# A helical minibinder against a Hahella phosphatase

A tryptophan on a glycine-rich loop was the landmark of this site on a phosphatase from Hahella. Beside the loop lay a hydrophobic patch on the target's helices, bordered by glutamates and a lysine.

Target sequence, possibly a single domain: MIELLQGDITQLDVDAIVCPAHKYLSKGRGLSAIIHDKAGPDLDKACQELSDQCPAGQAVITPGFDLPCRFIIHTVTPLWTGGDQWGGSTLSVLGDCFKNSLAIAEQNNFRSIAFPALGTGASKTPHSIVAHEALEILQPAAERFERLTICLHSAVELEEWEKVYRKFYGE

Starting binder, 81 residues: HNMTMEERIMRFLLNFTRGLEHRLREMVRESGENTEEDRRLLREIRELYRKLREEGPSLDGAIEKAFELRLRLRRQRRERQ

Nothing was measured in the lab, so every structure and outcome here was computed.

The binder's first helix ran along the loop bearing that tryptophan, the target's Trp86, while its third helix lay against the helical surface. Each trial mutated the current lead, meaning the best design so far, and was compared with it.

## The acidic edge and the hydrophobic patch

Trial 1 combined R8Q, R70E and R74E. The binder's Arg8 had rested on the target's Trp80, Arg70 had formed salt bridges with the target's Glu133 and Glu136, and Arg74 had also paired with Glu136. The variant's predicted affinity came out far behind the current lead's. It could not be placed on the target with confidence. Acids facing acids probably turned attraction into repulsion, though R8Q may have contributed.

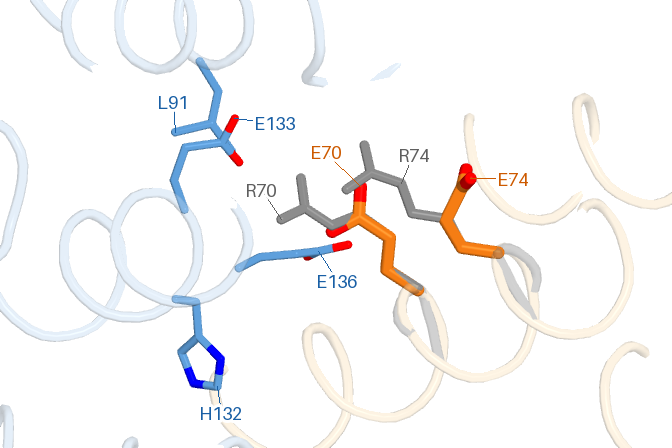
R70E and R74E, laid onto the earlier pose near the target's Glu133 and Glu136, with old side chains gray, new ones orange and target residues blue. Each close-up shows one of several predicted models, with close polar atoms joined by dashes; the discussion ignores those that don't recur across predictions.

Trial 2 introduced F67Q and E68S. The binder's Phe67 had sat against the target's Leu91, Ile129 and His132, and Glu68 against its Phe168. The computed verdict for binding was severe impairment. No reliable complex emerged. A polar amide is a poor substitute for a ring on a hydrophobic patch, making F67Q the likelier cause.

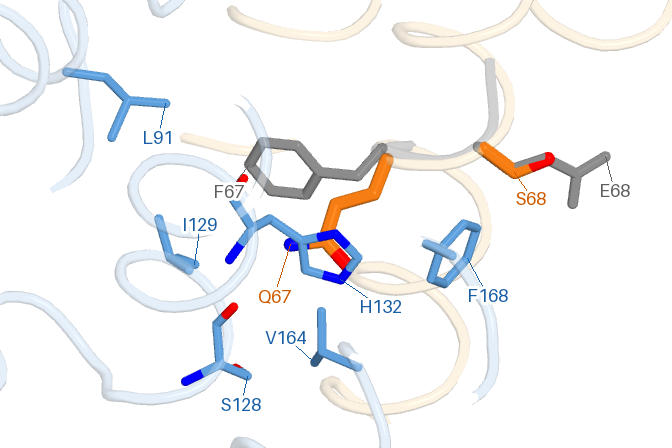
F67Q and E68S, laid onto the earlier pose near the target's Leu91, Ile129, His132 and Phe168.

Trial 3 made F16L, E64D and E68R. The binder's Phe16 had only grazed the target's Trp86, Gly87 and Leu91. Glu64 had paired with the target's Lys167 and, like Glu68, touched its Phe168. The variant was expected to bind about as well as the current lead, and was not kept. Leu16 met the target's Gly87, and Asp64 retained the old contacts while adding a hydrogen bond to its His132. The binder's Leu71 lost the target's Tyr169. Arg68 still lay on Phe168, suggesting that this contact depended little on charge.

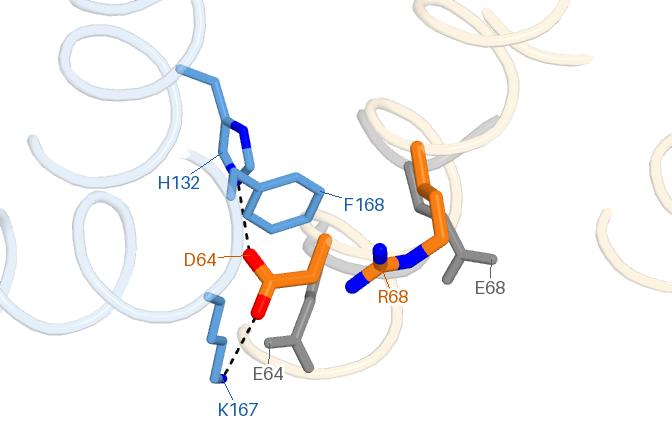
E64D and E68R beside the target's His132, Lys167 and Phe168.

## The tryptophan loop and the rim

Trial 4 paired H22F with D60E. The binder's His22 had leaned on the target's Trp86, while Asp60 had no lasting contact. With these mutations, predicted binding held steady, and the current lead stayed. Phe22 lay on the same tryptophan and Glu60 remained free, so one ring apparently served about as well as another.

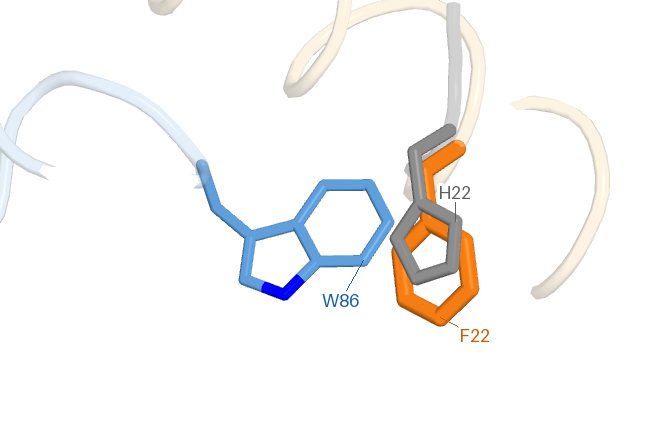
H22F beside the target's Trp86.

Trial 5 brought in N15D, F16G and I63L. The binder's Asn15 had hydrogen-bonded to the backbone of the target's Asp84, Phe16 had skimmed the loop, and Ile63 had contacted the target's Ile129. According to the prediction, the variant bound far worse than the current lead. Asp15 touched Asp84 without the hydrogen bond, Gly16 scarcely reached the loop, and Leu63 stayed on Ile129. Among other shifts, the binder's Phe67 lost the target's Leu91, and Arg70 lost its bridge to Glu136. Placing an acid beside an acid and a flexible glycine within a helix were both plausible causes.

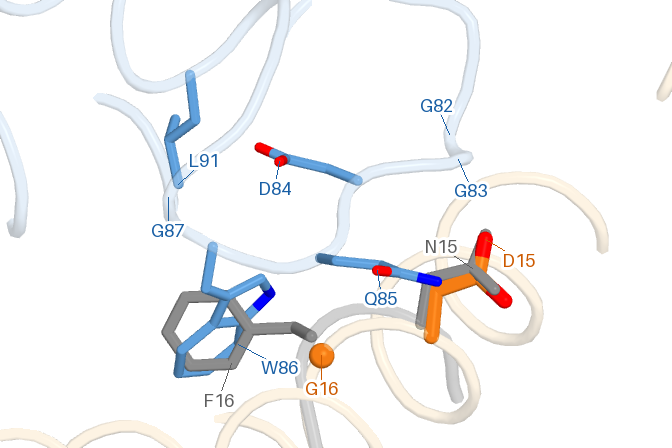
N15D and F16G along the target's loop from Gly82 to Gly87, with Leu91 nearby.

Trial 6 combined H22T, E64D and R74K. The binder's His22 had touched the target's Trp86, Glu64 its Lys167 and Phe168, and Arg74 its Glu136. The modelled affinity came out ahead, and this variant became the current lead, carrying all three mutations forward. Thr22 made no stable contact, Lys74 preserved the salt bridge, and Asp64 again added a hydrogen bond to the target's His132. The binder's Arg11 gained the target's Gly83, while Leu71 left its Phe168 and Tyr169. The shorter acid may have suited the space between His132 and Lys167, but E64D had brought no net gain in trial 3 and could not take sole credit.

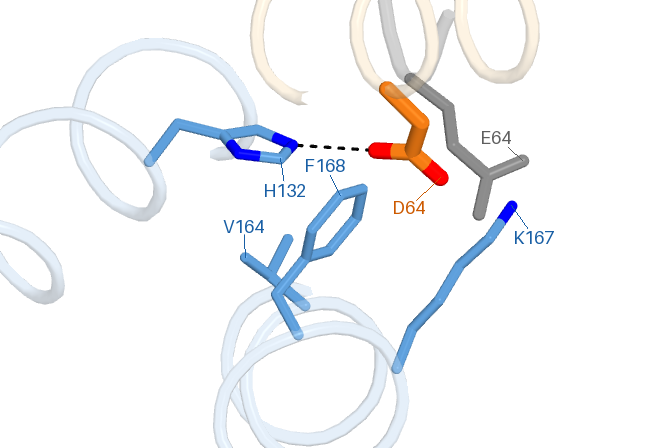
E64D among the target's His132, Val164, Lys167 and Phe168.

Trial 7 introduced I63S and F67Q. Both original binder residues had lain on the target's Ile129, with Phe67 also reaching its Leu91 and His132. The predicted verdict was a large impairment of binding. The binder found no dependable position, probably because two polar side chains could not cover the hydrophobic patch.

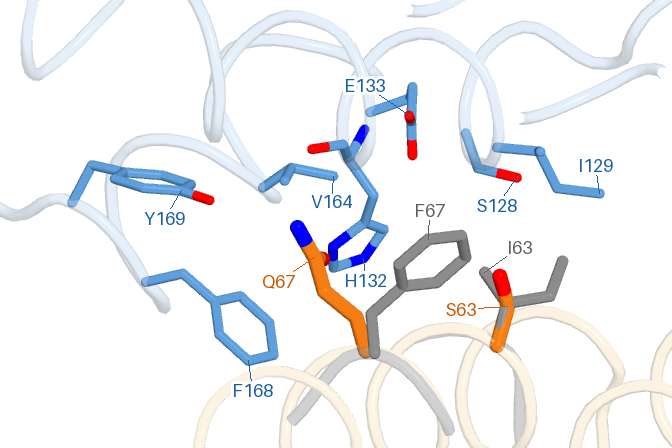
I63S and F67Q, laid onto the earlier pose around the target's Ser128, Ile129 and His132.

Trial 8 made R11S, F12Y and G19D. The binder's Arg11 had lain along the target's Gly82 and Gly83, and Gly19 had brushed its Trp86. Phe12 had contacted the target's Trp80, Gly82, Leu91 and Ile129, with a backbone hydrogen bond to Gly82. The variant was expected to bind much less tightly than the current lead. Tyr12 kept only Leu91 and Ile129, Ser11 just reached the target's Asp84, and Asp19 had no steady partner. The first helix seemed to have loosened from the loop, perhaps through the added hydroxyl, the lost arginine or the new acid.

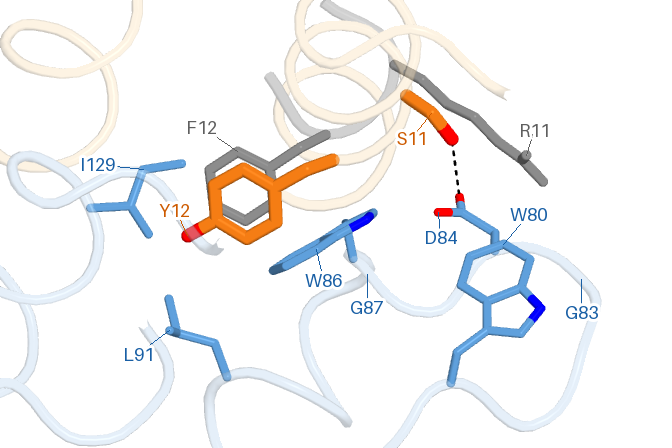
F12Y and R11S near the target's Trp80, Gly83, Asp84, Leu91 and Ile129.

Trial 9 paired R23D with D64E. In the current lead, the binder's Arg23 had rested on the target's Trp86, and Asp64 had engaged its His132, Lys167 and Phe168. With these mutations, computed binding weakened. Asp23 lost the tryptophan, and Glu64 kept Lys167 and Phe168 but gave up the His132 hydrogen bond. The binder's Leu71 regained Phe168, while Arg11 lost the target's Gly83. This fitted a preference for aspartate at position 64, although losing Arg23 could equally have explained it.

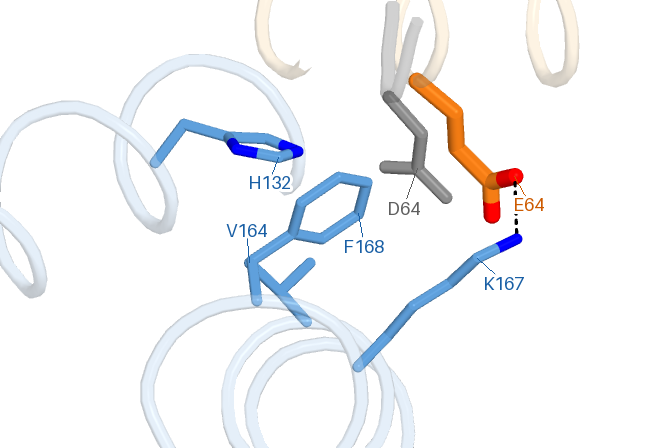
D64E beside the target's His132, Lys167 and Phe168.

## The third helix and its target neighbors

Trial 10 introduced L71F and L73F. The binder's Leu71 had lain against the target's Glu136, whereas Leu73 had no persistent target contact. According to the prediction, the variant bound worse than the current lead. Phe71 made no stable contact, and Phe73 only brushed the target's Trp86. The larger rings apparently found no pocket to fill.

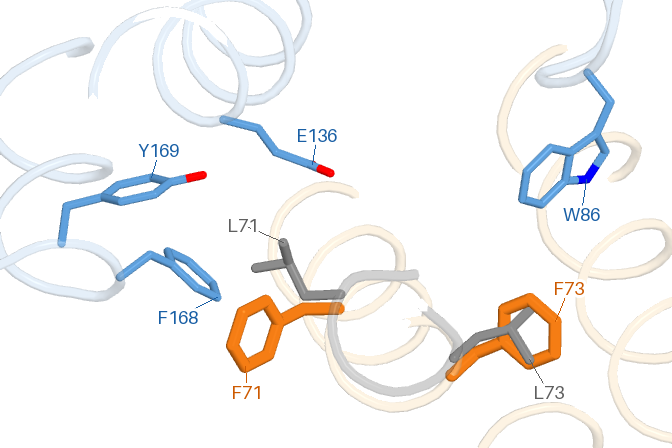
L71F and L73F with the target's Trp86, Glu136, Phe168 and Tyr169.

Trial 11 combined R70F and L71A. The binder's Arg70 had touched the target's Trp86 and bridged its Glu133 and Glu136, with Leu71 also on Glu136. The predicted affinity fell far behind the current lead's. Phe70 still reached Trp86 but could form no salt bridges, and Ala71 lost contact. Packing on the tryptophan seemed unable to make up for the missing charge and leucine.

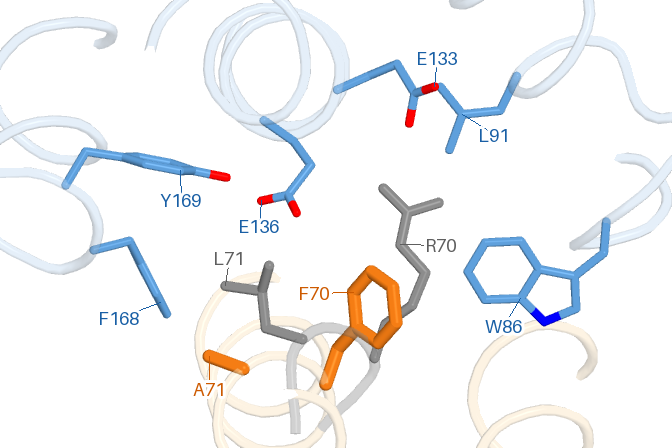
R70F and L71A near the target's Trp86, Glu133 and Glu136.

Trial 12 made R11Q, F67H and L73I. The binder's Arg11 had contacted the target's Gly82 and Gly83, Phe67 had covered its Leu91, Ile129 and His132, and Leu73 had no steady partner there. The modelled verdict for binding was again severe impairment. No trustworthy arrangement was found. Histidine is aromatic but smaller and more polar than phenylalanine, so a ring alone may not have sufficed.

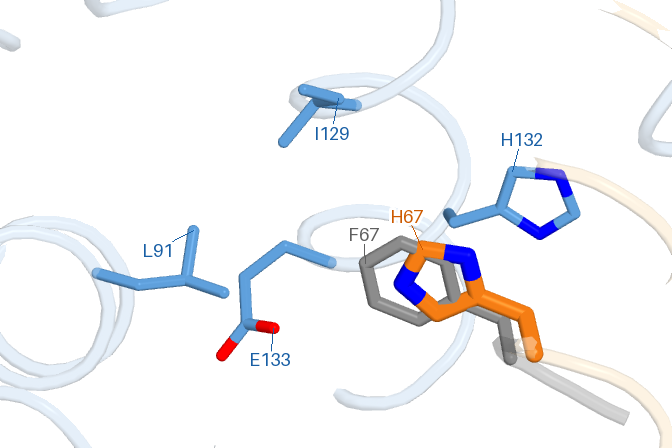
F67H beside the target's Leu91, Ile129, His132 and Glu133.

## Around Leu91 and Ile129

Trial 13 paired F16E with I63T. In the current lead, the binder's Phe16 had rested on the target's Leu91, and Ile63 on its Ile129. The variant was expected to bind less tightly than that design. Glu16 lost contact, and Thr63 only skimmed the target's Ser128, Ile129 and His132. Threonine is branched like isoleucine but shorter and polar, so both mutations probably thinned the hydrophobic cover.

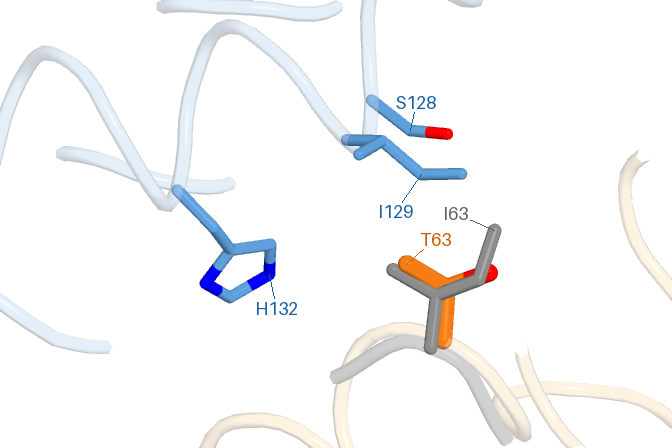
I63T near the target's Ser128, Ile129 and His132.

Trial 14 introduced L20D and F67M. The binder's Leu20 had made no lasting target contact, while Phe67 had occupied the patch at the target's Leu91, Ile129 and His132. With these mutations, predicted binding weakened sharply. The complex could not be modelled confidently. Flexible methionine may have lacked the ring's shape, or Asp20 may have disturbed the binder's own fold.

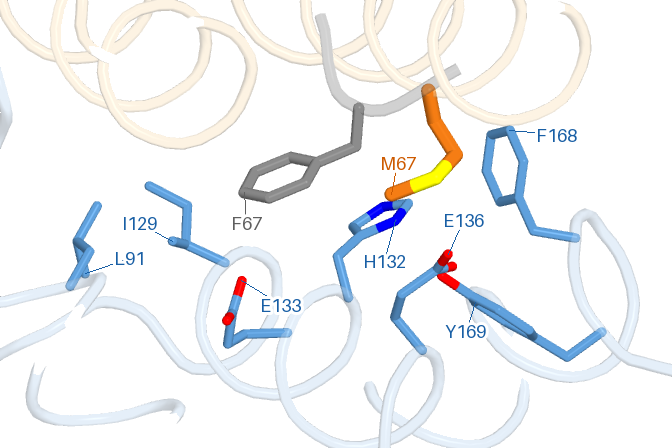
F67M near the target's Leu91, Ile129 and His132.

Trial 15 combined F12K and R70A. The binder's Phe12 had spanned the target's Trp80, Gly82, Leu91 and Ile129, and Arg70 had met its Trp86, Glu133 and Glu136. According to the prediction, the variant bound far worse than the current lead. No convincing placement remained. A charge on the hydrophobic patch and the removal of salt bridges could each have been damaging.

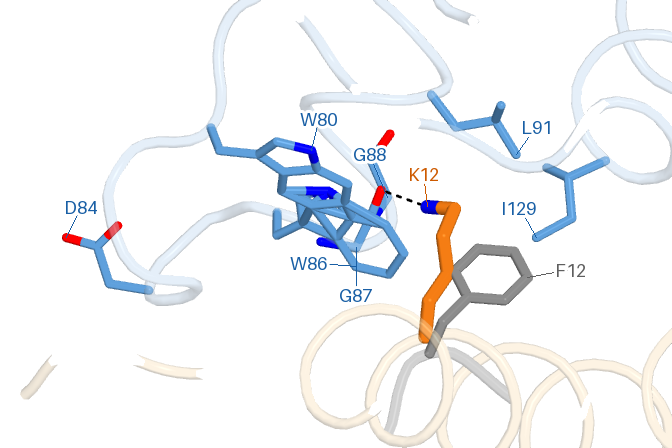
F12K near the target's Trp80, Trp86, Leu91 and Ile129.

## The loop backbone and Glu136

Trial 16 made N15Q and K74R. In the current lead, the binder's Asn15 had hydrogen-bonded to the backbone of the target's Gly83, and Lys74 had paired with its Glu136. The computed affinity came out ahead, and both mutations were kept. Gln15 bonded to the backbone of the target's Asp84, while Arg74 packed against Glu136 as well as bridging it.

The first helix also changed its contacts. The binder's Arg8 gained the target's Gly82 and a backbone hydrogen bond to Gly83. Phe12 gained Gly83 but lost the target's Trp80 and its bond to Gly82, and the binder's Met5 left the target's Pro126. The longer amide may have let the helix sit better, though the restored arginine could also have helped.

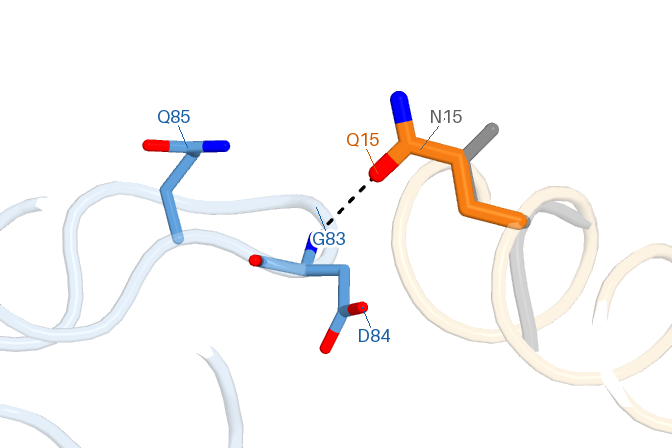
N15Q beside the target's Gly83, Asp84 and Gln85.

## The whole interface

The trial 16 variant was the best overall. It had a confidently modelled interface and was predicted to bind better than the start, from which it differed by N15Q, H22T and E64D.

Final binder: HNMTMEERIMRFLLQFTRGLETRLREMVRESGENTEEDRRLLREIRELYRKLREEGPSLDGAIDKAFELRLRLRRQRRERQ

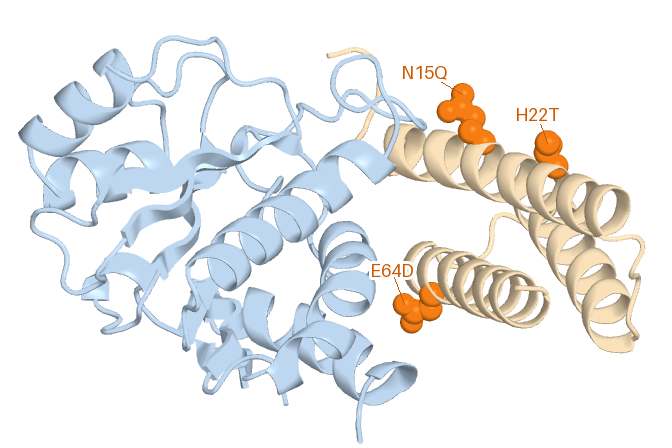
The final complex, with the target pale blue, the binder pale orange and side chains that differ from the start as orange spheres.

Because mutations always came in groups, the preference at any one position remained an inference. The predictions favored a hydrophobic center, with the binder's Phe12 and Phe67 on the target's Leu91 and Ile129, and Ile63 also on Ile129. Every variant that replaced either phenylalanine fared far worse.

Around that center, they favored the binder's Arg70 against the target's Glu133 and Glu136, a positive side chain at position 74, and leucine at 71. A short acid at binder position 64 suited the target's His132 and Lys167, while a neutral amide at 15 could hydrogen-bond to the loop backbone. Binder positions 22, 60 and 68 appeared more tolerant.

The changes to avoid, on these predictions, were polar or charged groups on the hydrophobic patch, acids facing the target's Asp84, Glu133 or Glu136, glycine at binder position 16, and added bulk with no pocket to receive it.